# Substitutions in a minibinder against Hcp

The target is the type VI secretion system tube protein Hcp from Methylocystis sp.

Target sequence: MALDIFLKLGDIKGESTDAGHGGEIDVLSWDWGVEQGVAAIAGGGGGTAGKPKLRNLRFAHHIDAASPFLMQACASGKHPKDAVMTVRRPGAQGIDVIAVRLSGVTVASVNAEVNGANGELFETVTLSFSKINFDYTPTTKEGDAGAPLPFAFSV

Starting binder sequence: SEEEEEREFRFRVRMAFKITFKELKKKKPGLDPSSPEFYKEYLAIAKKRLSPKIRKMPGFEEFFDEQMRIAVS

Predicted complex (target, then binder):
Amino acid sequence: MALDIFLKLGDIKGESTDAGHGGEIDVLSWDWGVEQGVAAIAGGGGGTAGKPKLRNLRFAHHIDAASPFLMQACASGKHPKDAVMTVRRPGAQGIDVIAVRLSGVTVASVNAEVNGANGELFETVTLSFSKINFDYTPTTKEGDAGAPLPFAFSV
Amino acid sequence: SEEEEEREFRFRVRMAFKITFKELKKKKPGLDPSSPEFYKEYLAIAKKRLSPKIRKMPGFEEFFDEQMRIAVS
Repeated sequence: MALDIFLKLGDIKGESTDAGHGGEIDVLSWDWGVEQGVAAIAGGGGGTAGKPKLRNLRFAHHIDAASPFLMQACASGKHPKDAVMTVRRPGAQGIDVIAVRLSGVTVASVNAEVNGANGELFETVTLSFSKINFDYTPTTKEGDAGAPLPFAFSV
Repeated sequence: SEEEEEREFRFRVRMAFKITFKELKKKKPGLDPSSPEFYKEYLAIAKKRLSPKIRKMPGFEEFFDEQMRIAVS
């Protein structure tokens, strides 16, 4: 089943009509990651521990009511402070599989694009942040939500 | 870099599948997403959303099939 993905980004309103996420941004694709730099030494595996590198959270959405405000936030430096992205697996209970909360949010880039294959309009946005909370909720064999498994990190 | 190209490839493929799934559900709400008919039409539409460059990337068919399995499961 396709996942439902919503982003609440401060007071910036998208066009979601979902009963629980009305006015949020409908997300088409997203990614994020964290990397630890390790020194590559001939004949050695282990590396020097350093500060981890946290990627910006990147997402795509159809150009919608949020787009001018995202552009304004990026250009003016008046950023939303908080963001909450919800990834929901459709089903009888509608389990939130992933919840990502960002604090100290900056809209780092906004790129309006045309899909060359079919002419669709979408926008790719990156968010930088000072703190991330990432929860993964596994599904039990019975189909219920299991206990959330957290990750948190402050930049 | 090769790593950044792979990230971009995956990002774009996920987007194409999500758009296509929503479109097909809206146009044919009575068509069962688990049916062979849905899979066939979904595959055809999703491929049209992807540029020839993306379709020629190493590992495309394997990743594409994985996204199809996720979407219809």

All structures and outcomes here are computed predictions, untested by experiment.

## I19T/I45E

As a result of I19T/I45E, predicted affinity rises over that of the starting design. In binder helix 1, Ile19 rests against the target's Leu28 and His62, while the smaller Thr19 only grazes them and Glu120. A polar side chain may suit this partly charged patch. Position 45, in helix 2, has no steady target contact before or after, but neither substitution can be credited alone. This variant becomes the reference, the design on which further substitutions are made.

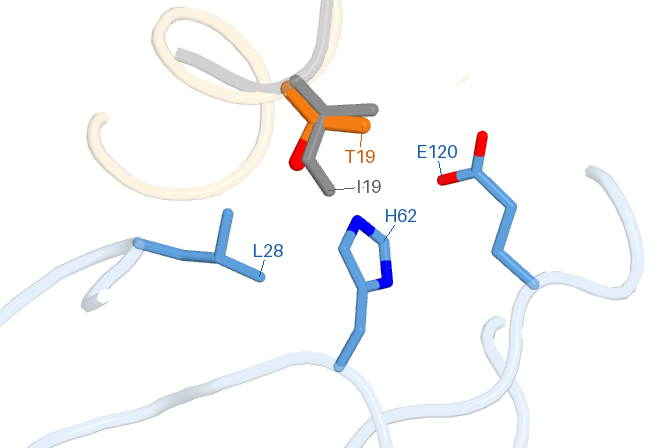
I19T, with the old side chain gray, the new one orange, and target residues Leu28, His62 and Glu120 blue. Dashes in these pictures mark polar contacts in a single prediction; some don't hold up in repeat predictions, and the text doesn't count them.

## M15R

Predicted engagement of the target by the M15R variant persists about unchanged. In helix 1, Arg15 keeps methionine's contacts with target Leu28 and Phe122, exchanges Ser29 for Ala60, and adds a salt bridge to Glu113. The binder's Phe11, Arg12 and Arg49 each lose a contact, which may cancel the gain. The reference stays.

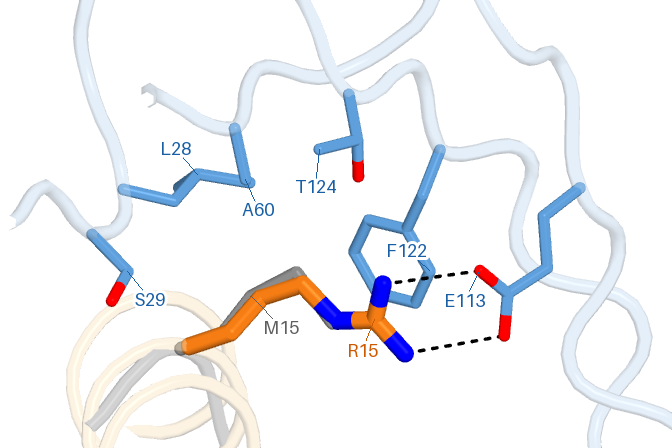
M15R among target residues including Leu28, Ala60, Glu113 and Phe122.

## F21K

Relative to the reference, F21K is predicted to bind about the same. Both side chains lie against target Ala2, so this helix 1 contact seems not to need an aromatic ring. The substitution is not kept.

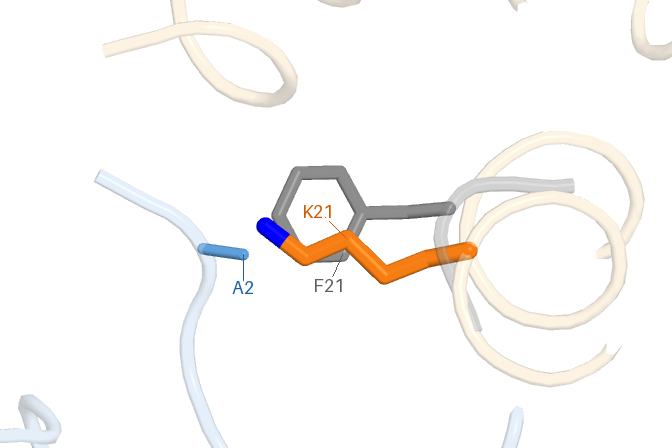
F21K beside target Ala2.

## F11M/K18S/K48A/A71R

Modelling F11M/K18S/K48A/A71R suggests far poorer binding, and the variant is dropped. In helix 1, Phe11 covers target strand residues Ser29, Trp30, Asp31, Arg58, Phe59, Ala60 and Thr124. Met11 loses Asp31, Thr124 and a backbone hydrogen bond to Ser29; a flexible chain may fill this surface less well than a flat ring.

Binder Ser18 also hydrogen-bonds to the target backbone at Leu28 instead of Leu3. Binder position 48 remains peripheral, and Arg71 gains a backbone hydrogen bond to target Met1. No single cause is isolated.

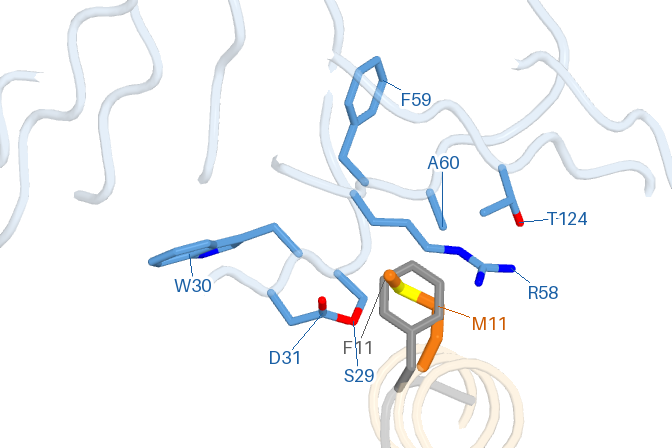
F11M against target residues including Ser29, Trp30, Phe59 and Thr124.

## E4M/R7F/E8D/S51P

E4M/R7F/E8D/S51P leaves the design a far weaker predicted binder. Helix 1 loses the salt bridges from Glu4 to target Arg55 and from Arg7 to target Asp31, although Asp8 still pairs with target Arg58. In a binder loop, Pro51 gives up a faint contact with target Ala117. Hydrophobic replacements probably suit this charged patch poorly, and the reference stands.

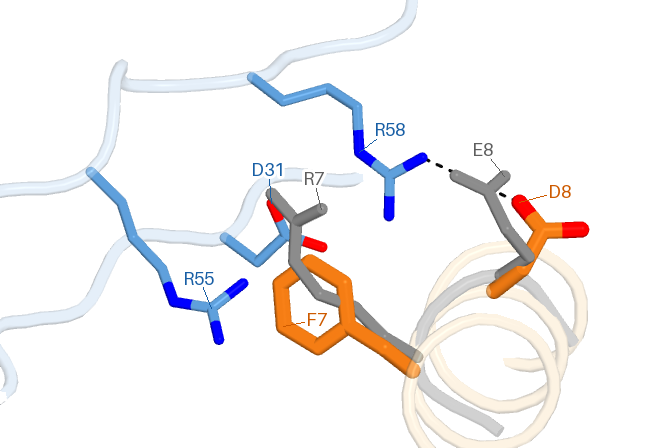
R7F/E8D with target Asp31, Arg55 and Arg58.

## M15P/K18Y

As a result of M15P/K18Y, much predicted affinity is lost. Pro15 keeps methionine's target contacts, and Tyr18 keeps lysine's while adding target Ala2. Proline may distort helix 1, however, and binder Arg14 loses its salt bridge to target Asp31. Neither substitution is retained.

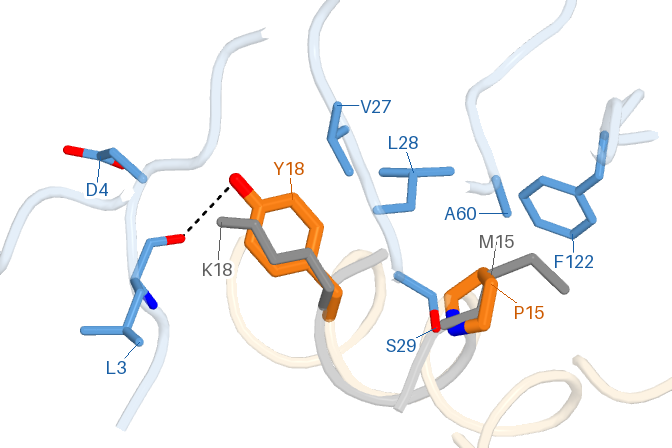
M15P/K18Y near target residues including Leu3, Leu28 and Phe122.

## K18Y

Predicted engagement by the K18Y variant wanes, though less than with Pro15 alongside it. Tyr18 still hydrogen-bonds to the backbone of target Leu3 and touches Ile5 as well as Leu28. Binder Lys22 gains a salt bridge to target Asp4, while binder Ile70 loses its backbone hydrogen bond to target Met1. These mixed changes do not clearly explain the decline. Lys18 stays.

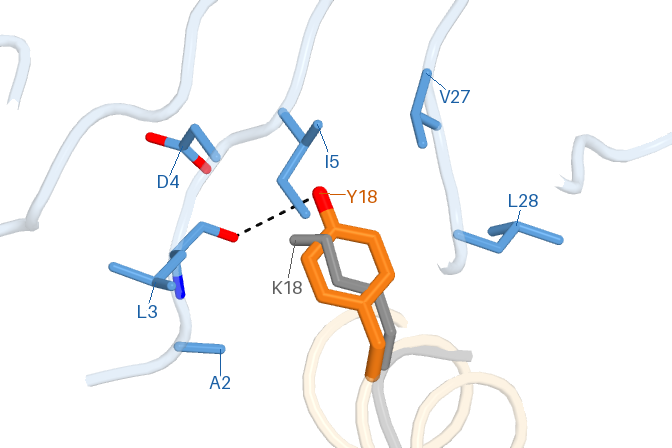
K18Y with target residues including Leu3, Asp4, Ile5 and Leu28.

## E8K

Relative to the reference, E8K is expected to bind far worse. Binder Glu8 forms a salt bridge with target Arg58, whereas Lys8 hardly reaches that residue. Replacing attraction with a like charge is the probable cause, and Glu8 is retained.

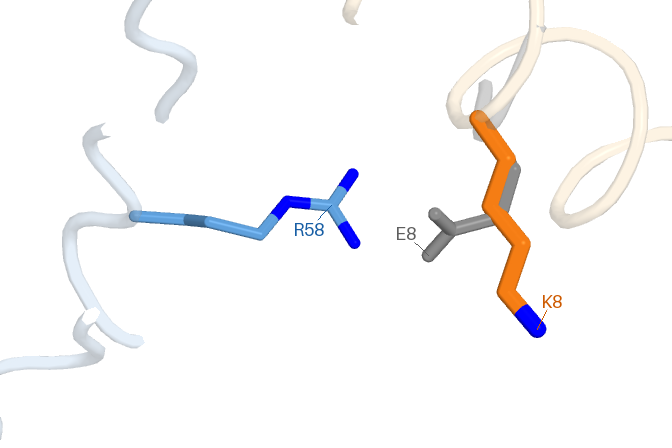
E8K beside target Arg58.

## E3A/M15R/E23V/S73Q

Modelling E3A/M15R/E23V/S73Q suggests better binding. Arg15 again pairs with target Glu113, and binder Thr19 now settles against target Phe122. Ala3 has no steady target contact, Val23 brushes target Glu120, and the terminal Gln73 preserves a backbone hydrogen bond to target Met1.

Since M15R alone is neutral, the gain appears to need at least one of its companions. All four enter the new reference.

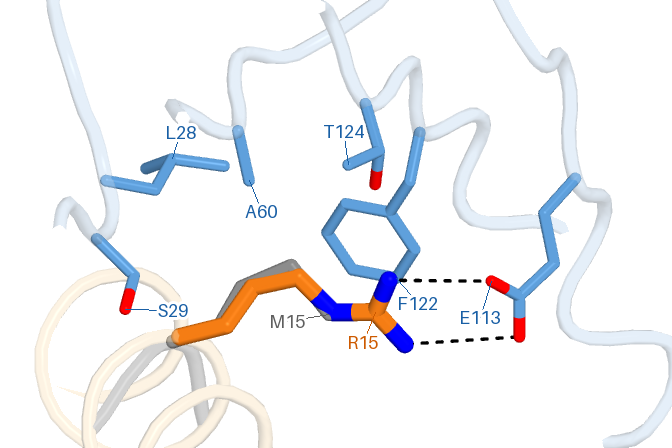
M15R with target residues including Leu28, Glu113 and Phe122.

## R15M/A16T

R15M/A16T leaves the design a much weaker binder in the prediction. Met15 keeps the packing against target Leu28, Ala60 and Phe122 but cannot form the salt bridge to Glu113. Position 16 has no steady target contact either way, yet threonine's branched side chain may destabilize helix 1. Because methionine and arginine perform alike earlier, the lost bridge may not be the whole explanation. The reference is unchanged.

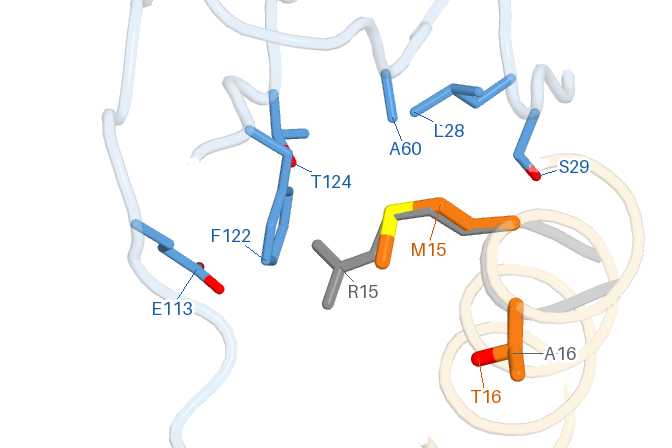
R15M/A16T near target residues including Ala60, Glu113 and Phe122.

## R15E/Q73D

As a result of R15E/Q73D, computed affinity falls sharply. Glu15 loses contact with target Ala60 and puts a negative charge where arginine paired with target Glu113. Asp73 keeps the backbone hydrogen bond to target Met1. Repulsion at position 15 is plausible, though not isolated, and both substitutions are discarded.

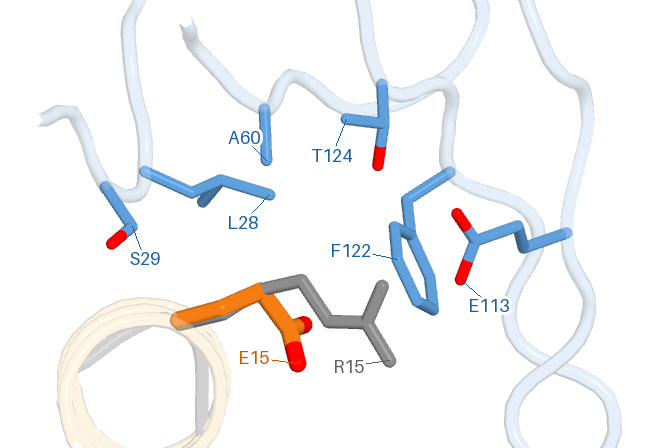
R15E among target residues including Leu28, Ala60 and Glu113.

## E4D/F11M/P33K/A71E

Modelled engagement by the E4D/F11M/P33K/A71E variant wanes greatly. The binder cannot be placed reliably, so its new contacts are unknown. In the reference, which is kept, Glu4 pairs with target Arg55, Phe11 spans the target's strands, loop residue Pro33 touches target Met1, and Ala71 in helix 4 is peripheral. F11M again accompanies a large loss, but again with other substitutions.

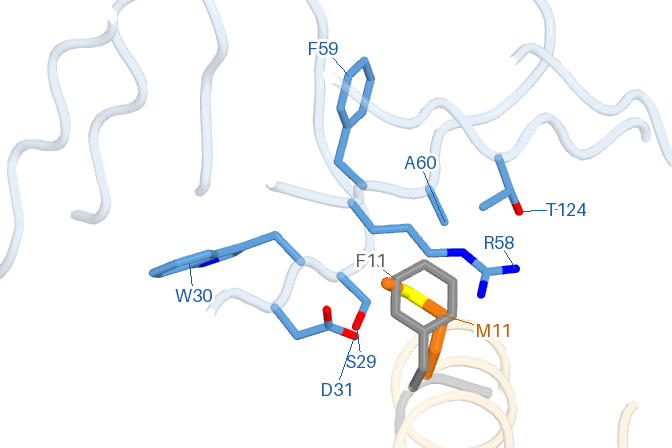
F11M with target residues including Trp30, Arg58 and Phe59.

## R7Q/K18I/T19S/K22N

Relative to the reference, R7Q/K18I/T19S/K22N is predicted to bind far worse. Gln7 hydrogen-bonds to target Asp31 and Arg55, but the salt bridges from binder positions 7 and 4 disappear. Ile18, lacking a polar tip, loses the hydrogen bond to target Leu3. Ser19 trades packing against target His62 for a hydrogen bond to Glu120, and Asn22 remains marginal. The new polar contacts apparently fail to repay the losses, and the variant is set aside.

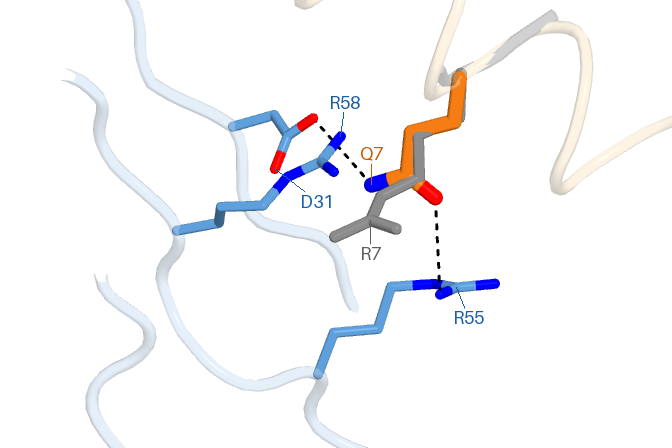
R7Q beside target Asp31, Arg55 and Arg58.

## R7Q/E8D/K22R/I70M

Modelling R7Q/E8D/K22R/I70M suggests poorer binding. Asp8 still pairs with target Arg58, Met70 keeps the backbone hydrogen bond to target Met1, and Arg22 adds a salt bridge to target Asp26. The bridges from binder positions 4 and 7 vanish once more, hinting that Arg7 helps organize this charged cluster. The reference holds.

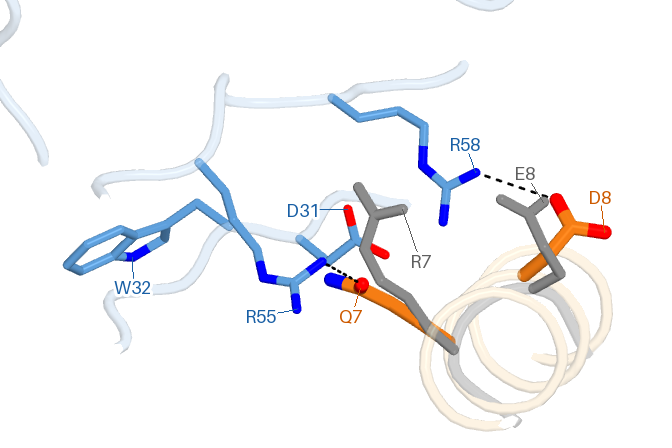
R7Q/E8D with target Asp31, Trp32, Arg55 and Arg58.

## F9M

F9M leaves the design a stronger predicted binder. Neither side chain at this helix 1 position makes steady contact with the target, so contacts do not explain the gain. An effect on the binder's own packing is possible. Met9 joins the reference.

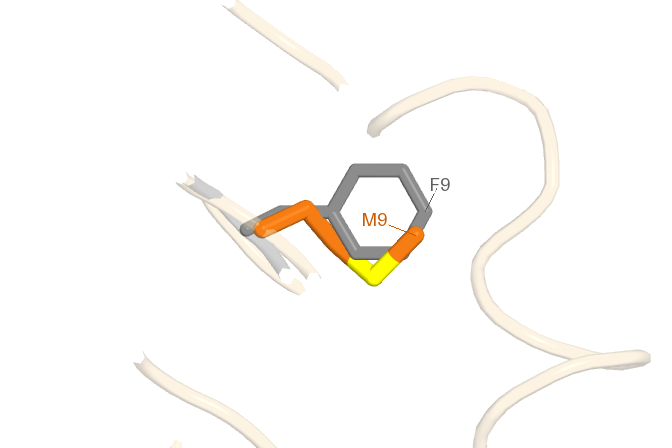
F9M, with no target residue close enough to be drawn.

## R7E/K18Y

As a result of R7E/K18Y, predicted affinity drops steeply, and no dependable bound structure emerges. Glu7 reverses the charge that paired with target Asp31, which may compound the penalty seen for Tyr18 alone. The variant is not adopted.

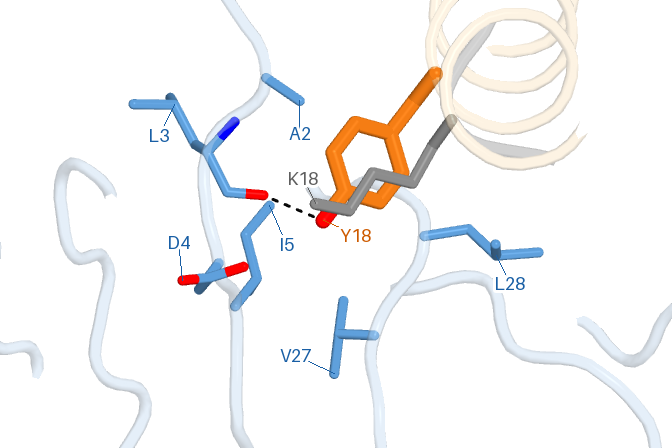
K18Y near target residues including Leu3, Ile5 and Leu28.

## R14Y/K18Y/K22Y/R49E

Predicted engagement by the R14Y/K18Y/K22Y/R49E variant wanes severely, and its placement is too uncertain to assign contacts. In the reference, Arg14 hydrogen-bonds to target Ser29 and the Trp30 backbone and pairs with Asp31, while Arg49 in helix 2 pairs with target Glu120. Lys22 only skims the target. Losing the arginines plausibly adds to the cost of Tyr18, and the reference remains.

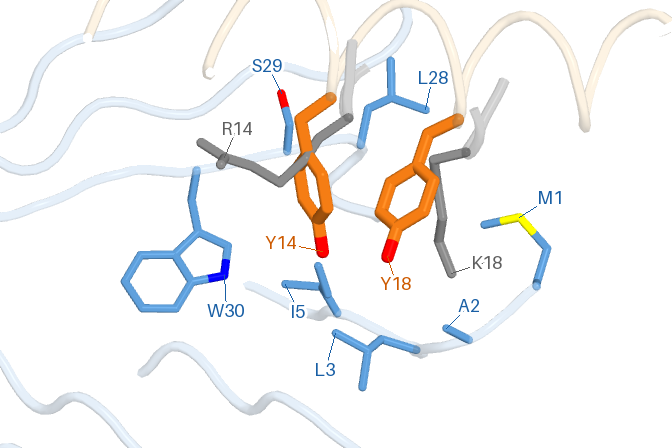
R14Y/K18Y with target residues including Leu3, Leu28, Ser29 and Trp30.

## The resulting design

The best design carries E3A/F9M/M15R/I19T/E23V/I45E/S73Q. It is predicted to bind far better than the starting design, with a confidently modelled interface.

Final sequence: SEAEEEREMRFRVRRAFKTTFKVLKKKKPGLDPSSPEFYKEYLAEAKKRLSPKIRKMPGFEEFFDEQMRIAVQ

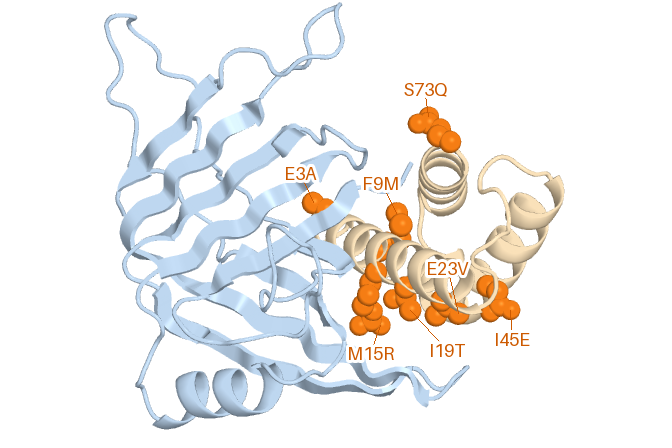
The final complex, with the target pale blue, the binder pale orange, and side chains that differ from the start as orange spheres.

## What Hcp wants from a binder

The predictions favor a helix lying against the target's strands, with aromatic Phe11 at the centre and complementary charges around it. Acidic Glu4 and Glu8 meet target Arg55 and Arg58. Arg7 and Arg14 meet target Asp31, Arg12 and Arg15 meet target Glu113, and Arg49 reaches target Glu120 from helix 2.

They also favor lysine at binder position 18, methionine over phenylalanine at 9, and the small, polar Thr19, introduced together with Glu45. Position 21 accepts either phenylalanine or lysine.

The clearest substitutions to avoid are E8K and K18Y, each unfavorable alone. Combined variants also argue against replacing Phe11 or Arg7, placing proline or glutamate at 15, and removing the positive charges at 14 and 49.